The target was a HigB family toxin from a type II toxin-antitoxin system of Pseudomonadota: MRIISKTALVQFWTAHPQAESRLQAWYAALSKCQASDFNELKQTFSTADYVPKKYTVFDVGGNAYRVIAVIHYNTQMAYIRAVLTHAEYDKWTKDNRGK

The starting binder was a nanobody: QLQLVESGGGLVQAGGSLRLSCTASGFTYDMGWFRQGPGKEREFVASISRSDGSTNYADSVKGRFTISRDNAKNTLYLQMNSLKSEDTAVYYCAATHFVVVDLEADSDFATYWGKGTRVTVSS

This is the structural model for those sequences.
Amino acid sequence: MRIISKTALVQFWTAHPQAESRLQAWYAALSKCQASDFNELKQTFSTADYVPKKYTVFDVGGNAYRVIAVIHYNTQMAYIRAVLTHAEYDKWTKDNRGK
Amino acid sequence: QLQLVESGGGLVQAGGSLRLSCTASGFTYDMGWFRQGPGKEREFVASISRSDGSTNYADSVKGRFTISRDNAKNTLYLQMNSLKSEDTAVYYCAATHFVVVDLEADSDFATYWGKGTRVTVSS
């Protein structure tokens, strides 16, 4: 898939240098991925989660990081929307889902 | 808990200018301004990235408003020029605790909000 854009990853690992190699590996794997739907995507990214009606959430570096993206399978485009640590994602979901 | 405090709102005549400030009590990634006019839903105004200073503006304010930030002071600014009556609103500062690509599209990722500062533009 074409990924828009690597800038969000660079910004994140500038603040989290230990994440760089893991996020670059994720970027390379998704760039090579030709999945036509979410079920096929999970063959490459088995821990990926779908948040209706919009987001695909990837676990990166085991469970260390999350990438939130919007995937357009028909055009083979992936739009990065947020990059988080596991703790940042859990905090956001807990604060928002607990209401 | 991180706090955002806006200031600089007030009454101004059409064609005038105001400068809003927002001070964060700690580190933030992305920041932005939103506004809510009388009887309207809250709408995006502008955002700025922490790392490279990339900005985004709503079409209604492009060319009139300028967003900026001072990371050393944890302060966000909005310079509002050529003000119109339709700019009358409560202006809210918003911030994220993680990297967000497009705060306009994903305002739900804004985890911190100020109480707002009122701007009234008289005709």

Every structure and binding outcome described here came from computation, and none was measured. Residues are numbered sequentially along each chain, without an antibody numbering scheme.

The site on the toxin combined a helical stretch near the N terminus (Gln11, Phe12, Thr14), a surface of strands (Lys54, Tyr55, Ile68, and Ile80 through Leu84) and a helical stretch near the C terminus (Glu88, Lys91, Trp92). The nanobody engaged it mainly through its long third binding loop, using His97, Phe98, Val99, Val101, Asp106, Asp108 and Phe109, while Ser51 in its second loop reached the toxin's Gln11. Each candidate was made from the best design so far, called the reference, and compared with it.

The first candidate carried Val99Ile/Thr111Phe and showed a large loss in predicted affinity. In the reference, Val99 lay against the toxin's Phe12 and formed a backbone hydrogen bond with its Val83, while Thr111 only grazed the toxin's Trp92. The candidate could not be placed reliably on the target. Both replacements added bulk, and their effects could not be separated.

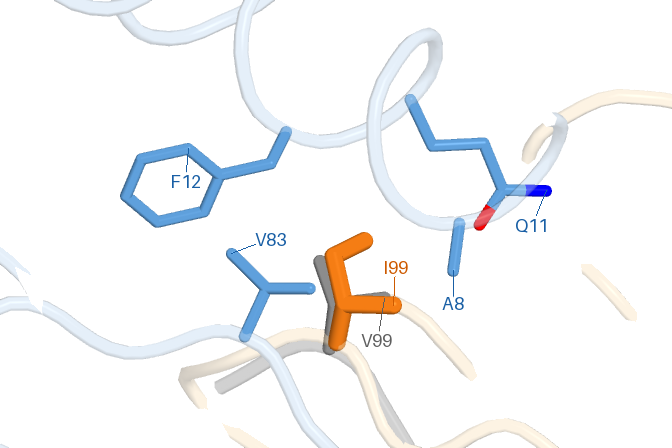
Val99Ile is shown near target Ala8, Gln11, Phe12 and Val83, with the old side chain in gray, the new one in orange and target residues in blue. Each close-up shows one of several predicted models, with close polar atoms joined by dashes; some don't hold up in repeat predictions, and the text doesn't count them.

The Phe109Trp candidate was predicted to bind far less tightly than the reference. Phe109 had nestled among the toxin's Tyr55, Ile68, Arg81, Ala82 and Trp92, and with tryptophan no dependable complex emerged. The double ring was probably too large for that space.

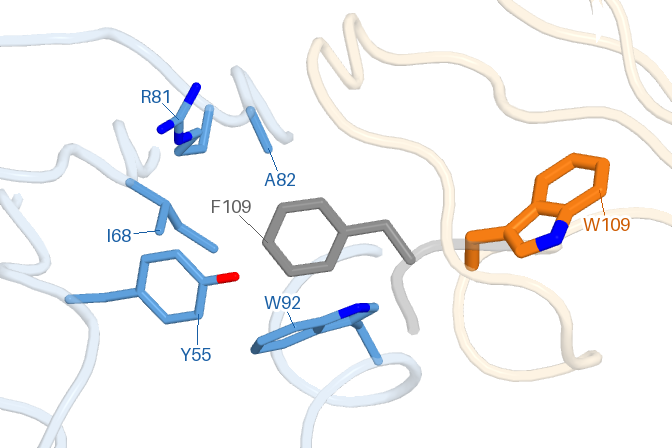
Phe109Trp is shown among target Tyr55, Ile68, Arg81, Ala82 and Trp92.

The Asp52Ser/Phe109Tyr form performed far worse in the predictions. Asp52 had only brushed the toxin's Thr7, whereas Phe109 was well surrounded, and the candidate had no convincing bound position. Burying a tyrosine hydroxyl without a hydrogen-bond partner is costly and could explain this, although the serine may have contributed.

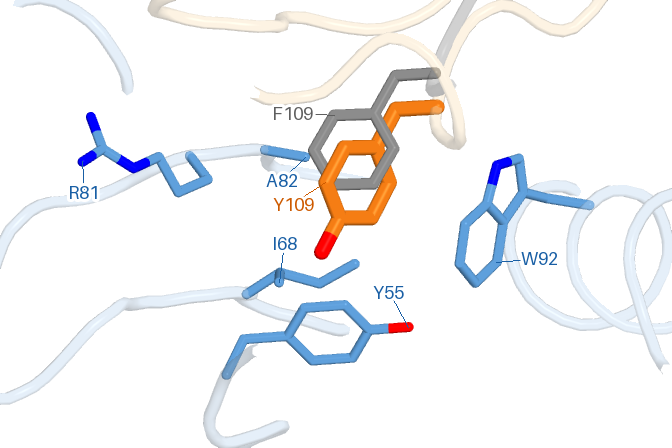
Phe109Tyr is shown with target Tyr55, Ile68, Arg81, Ala82 and Trp92.

After Phe98Ile, the nanobody was expected to bind much more loosely. Phe98 had spanned the toxin's strand residues Ala82 and Leu84 and its helical residues Glu88 and Trp92. Isoleucine yielded no trustworthy complex, suggesting that a shorter, branched side chain could not stand in for the flat ring, despite being hydrophobic too.

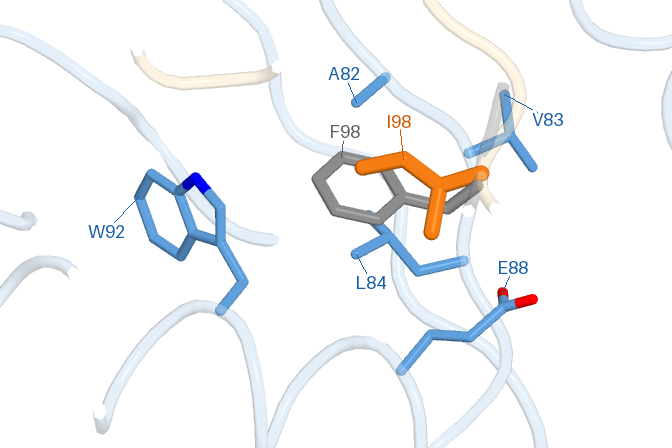
Phe98Ile is shown beside target Ala82, Leu84, Glu88 and Trp92.

For predicted binding, Ser49Ile/Val101Met was strongly detrimental. Ser49 had made only glancing contact with the toxin's Gln11. Val101 had rested on the toxin's Ile80 and Arg81 and paired with the Arg81 backbone, an extended arrangement that suits valine. The candidate found no reliable placement, perhaps because flexible methionine supported that pairing poorly or because isoleucine crowded position 49.

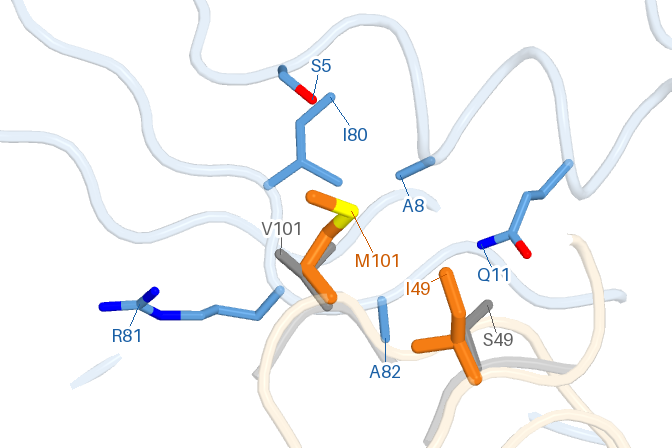
Val101Met and Ser49Ile are shown with target Ala8, Gln11, Ile80 and Arg81.

Ser49Leu/Phe98Ile brought a large loss in computed affinity. The Phe98 ring was again removed from its seat by the toxin's Leu84 and Trp92, and again the bound arrangement was uncertain. Since Phe98Ile had caused a large loss alone, this said little about leucine at position 49.

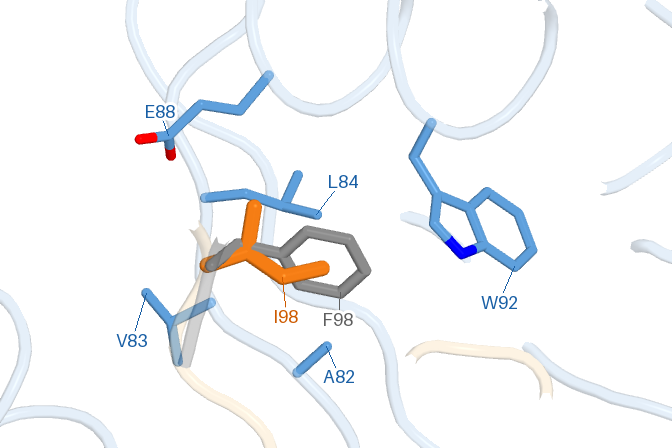
Phe98Ile is shown against target Ala82, Val83, Leu84, Glu88 and Trp92.

The His97Tyr/Thr111Glu candidate was modelled as binding much less tightly. His97 had hydrogen-bonded to the backbone of the toxin's Glu88 while lying against that residue, Lys91 and Trp92. The longer tyrosine might have been unable to reproduce this geometry, and glutamate added a charge near the toxin's Trp92. With no credible complex to inspect, either explanation remained possible.

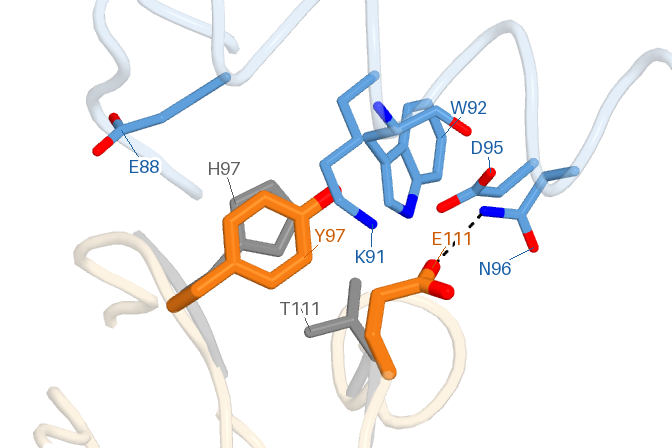
His97Tyr and Thr111Glu are shown near target Glu88, Lys91, Trp92, Asp95 and Asn96.

The Phe98Val form was predicted to perform far worse than the reference, and it had no well-defined position on the toxin. Valine is smaller still than isoleucine, so the result supported the idea that position 98 had to fill the space between the toxin's strand and its C-terminal helix.

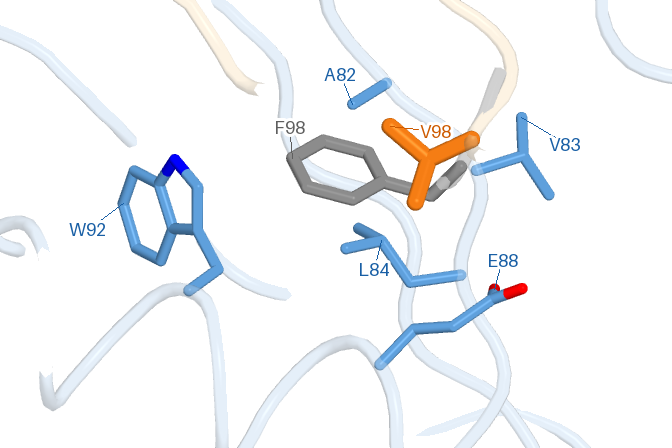
Phe98Val is shown beside target Ala82, Leu84, Glu88 and Trp92.

After Val99Phe/Phe109Trp, binding was expected to be much looser. Both replacements enlarged side chains already in close contact with the toxin, at its Phe12 and around its Tyr55 and Trp92, and no dependable complex resulted. Phe109Trp alone had been enough for a large loss, leaving the effect of phenylalanine at position 99 unresolved.

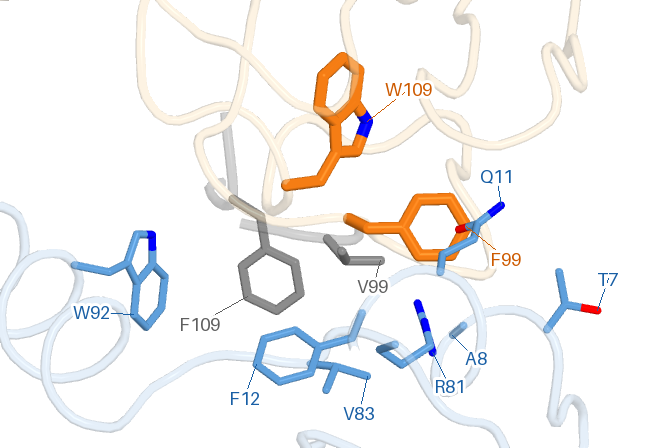
Val99Phe and Phe109Trp are laid onto the earlier design's pose, near target Gln11, Phe12, Arg81, Val83 and Trp92.

As far as predicted binding went, Ser49Ala/Ser51Met was beneficial. Ser51 had touched and hydrogen-bonded to the toxin's Gln11. Methionine gave up that bond but extended along the helix to cover both Gln11 and Thr14, and the nanobody's Asp52 took over as a hydrogen-bond partner for Gln11. Ala49, like the serine before it, hardly met the target. The contacts thus pointed to methionine, although neither replacement was tested alone. Both were carried into the new reference.

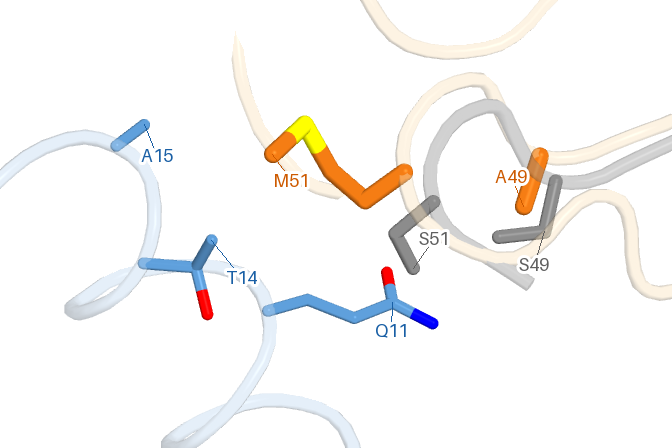
Ser51Met and Ser49Ala are shown with target Gln11, Thr14 and Ala15.

With Val99Tyr, the nanobody lost predicted affinity relative to this reference. Tyrosine met the toxin's Ala8 and Gln11 and hydrogen-bonded to the latter, but it gave up valine's contact with Phe12 and the backbone bond to Val83. The nanobody's Met51 also came away from the helix. The new polar contact apparently did not repay the packing and backbone pairing it displaced.

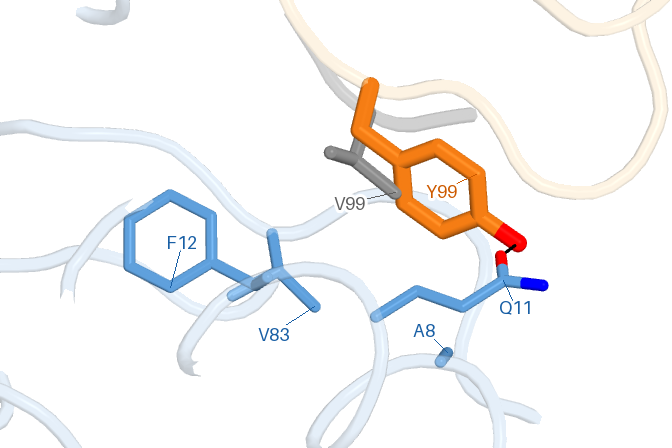
Val99Tyr is shown near target Ala8, Gln11, Phe12 and Val83.

The Phe98Met candidate was predicted to bind far less tightly. Methionine is unbranched and reaches farther than isoleucine or valine, yet it too gave no reliable complex. Reach alone therefore seemed insufficient, and the surface around the toxin's Leu84 and Trp92 probably needed the breadth and rigidity of the ring.

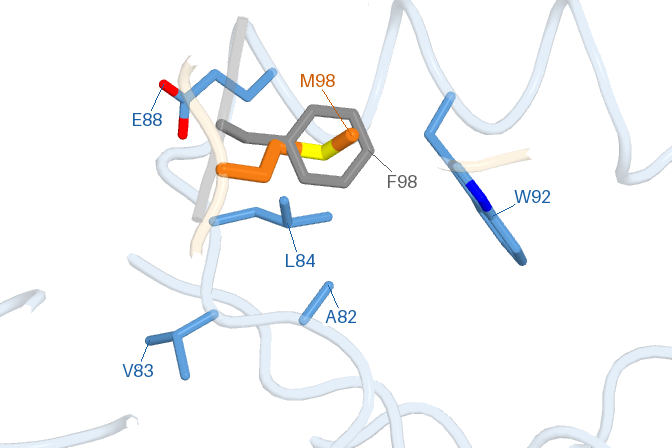
Phe98Met is shown against target Ala82, Leu84, Glu88 and Trp92.

The Met51Ile/Asp52Asn form performed better than the reference in the predictions. Isoleucine kept the contacts with the toxin's Gln11 and Thr14, while asparagine leaned against Gln11 in place of aspartate's hydrogen bond. These contacts did not clearly explain the gain. A less flexible side chain at position 51 or the removal of a charge at position 52 might have helped. This candidate became the reference.

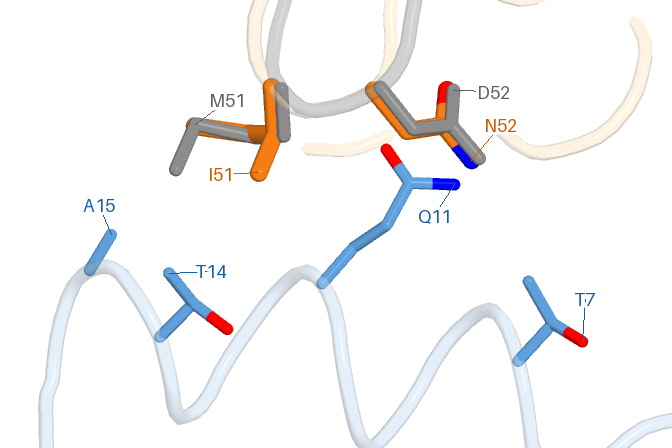
Met51Ile and Asp52Asn are shown with target Thr7, Gln11, Thr14 and Ala15.

After His97Met, the nanobody was expected to bind much more loosely, and its position on the toxin became uncertain. Methionine has neither histidine's ring nor a side-chain donor for the hydrogen bond to the toxin's Glu88 backbone. Hydrophobic bulk was apparently no substitute for that combination.

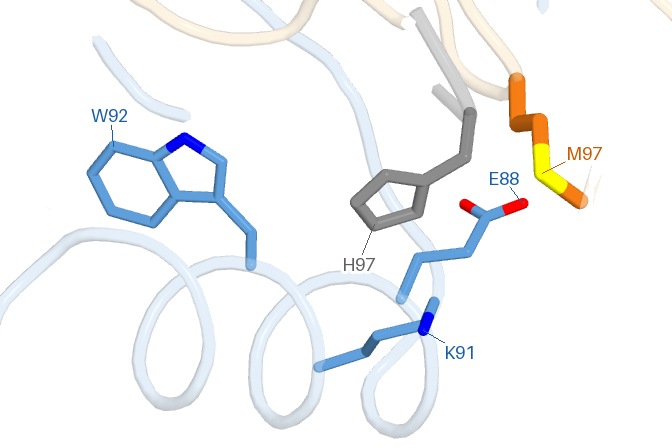
His97Met is shown beside target Glu88, Lys91 and Trp92.

His97Thr was detrimental to computed binding, though less severely. Threonine formed a hydrogen bond with the toxin's Glu88 but lacked the ring's packing against Glu88, Lys91 and Trp92. The nanobody's Phe98 and Phe109 also lost contact with target Trp92 and Arg81, respectively. Elsewhere, Tyr29 reached target His16, Val99 reached target Ala8, and Asn52 switched from packing to a hydrogen bond with target Gln11. Those additions seemingly could not offset the poorer seating of the central residues.

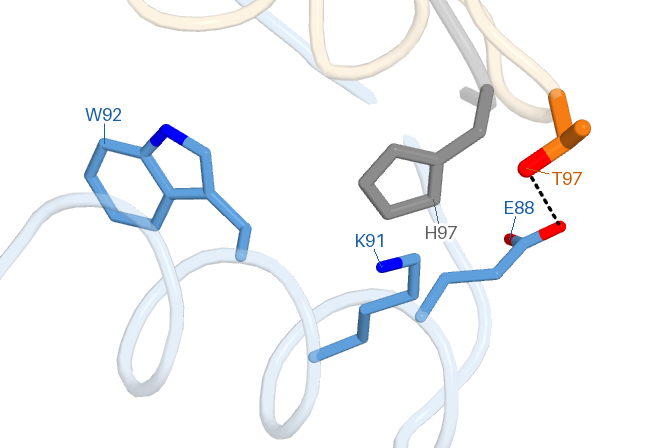
His97Thr is shown with target Glu88, Lys91 and Trp92.

Val99Ile gave a gain in predicted affinity and was carried into the reference. Isoleucine preserved the contact with the toxin's Phe12 and the backbone bond to Val83, and it also reached Gln11. Unlike tyrosine, it extended the packing without giving up what valine had provided, which probably explained the gain. The large loss with Val99Ile/Thr111Phe thus cast suspicion on Thr111Phe, although positions 49, 51 and 52 had also changed since then.

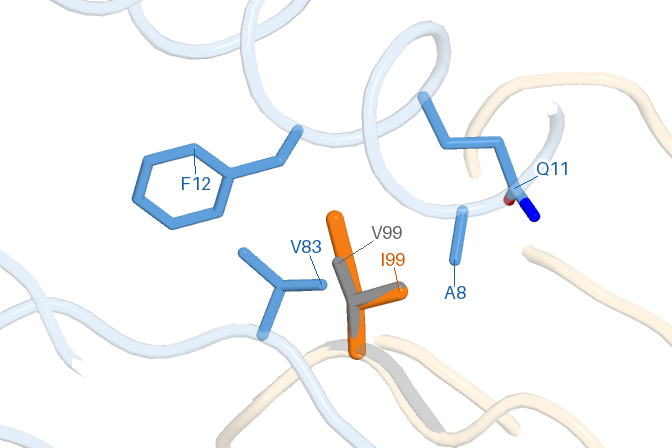
Val99Ile is shown among target Ala8, Gln11, Phe12 and Val83.

The Ile51Ser/His97Thr candidate was predicted to bind far less tightly. Serine hydrogen-bonded to the toxin's Gln11 but surrendered the packing on Gln11 and Thr14, and the nanobody's Asn52 no longer rested on Gln11 either. Threonine this time scarcely reached the toxin's Glu88. Contact had thinned at both helices, which a new touch between the nanobody's Tyr29 and target Ala15 apparently could not make up for.

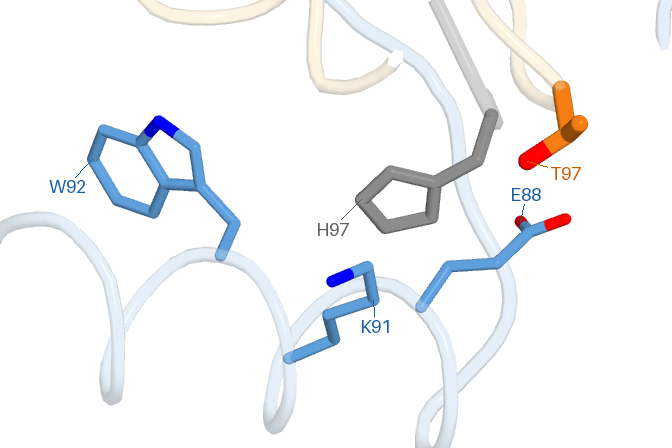
His97Thr is shown near target Glu88, Lys91 and Trp92.

The Asn52Asp/Asp106Phe form performed far worse in the modelling. Asp106 had formed salt bridges with the toxin's Lys54 and Arg81 and a hydrogen bond with its Tyr55, none of which a phenyl ring can supply. Neither new residue held a consistent contact. The nanobody's Asp108 took up Lys54 and Tyr55 and its Asp102 met Arg81, but Ile51 lost target Thr14 and His97 lost target Glu88. Removing the charged anchor seemed the likelier cause of this rearrangement, since earlier references had accommodated Asp52.

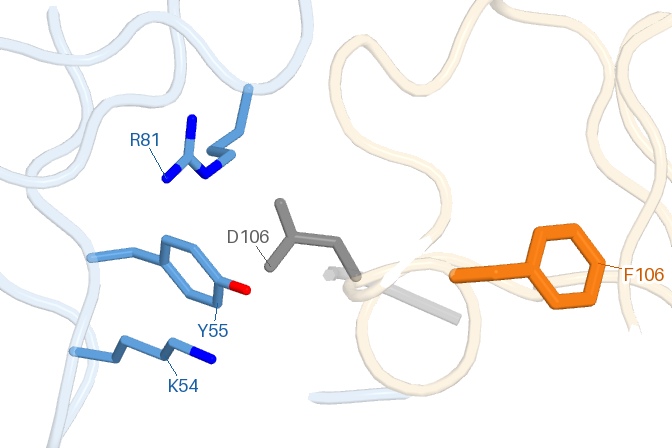
Asp106Phe is shown with target Lys54, Tyr55 and Arg81.

The best design overall carried Ser49Ala/Ser51Ile/Asp52Asn/Val99Ile. It had a confidently modelled interface and was predicted to bind far better than the starting nanobody.

Its sequence was: QLQLVESGGGLVQAGGSLRLSCTASGFTYDMGWFRQGPGKEREFVASIARINGSTNYADSVKGRFTISRDNAKNTLYLQMNSLKSEDTAVYYCAATHFIVVDLEADSDFATYWGKGTRVTVSS

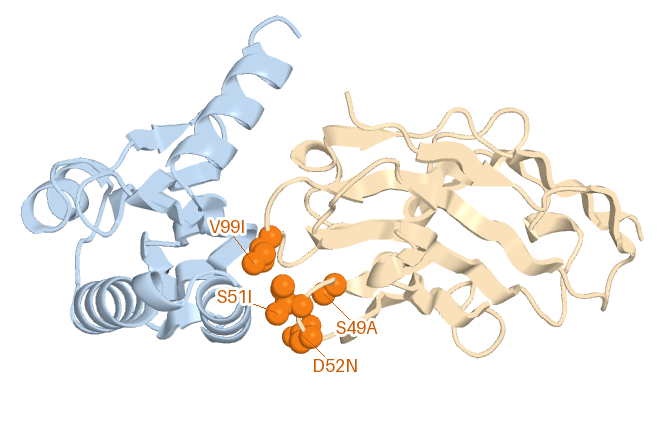
The whole final complex is shown with the target in pale blue, the binder in pale orange and the side chains that differ from the start as orange spheres.

Taken together, the predictions favored a binder that kept the central contacts of its third loop. Phenylalanine was preferred at positions 98 and 109, where both rings met the toxin's Ala82 and Trp92. Histidine at 97 combined packing with a hydrogen bond to the toxin's Glu88 backbone, and aspartate at 106 matched the toxin's positively charged Lys54 and Arg81. Compact, branched hydrophobic residues suited the backbone pairing with the toxin's strand, with isoleucine preferred at 99 and valine retained at 101.

The predicted gains lay along the toxin's N-terminal helix, where modest hydrophobic additions covered Gln11 and Thr14. The best combination there joined Ile99 with Ile51, Asn52 and Ala49, though the separate contributions of the last three were not established. The predictions argued against aliphatic replacements at 98, larger rings at 109, tyrosine at 99, giving up histidine at 97 and, less certainly, removing the charge at 106. They also disfavored candidates that gained a side-chain hydrogen bond at the expense of established packing or backbone pairing.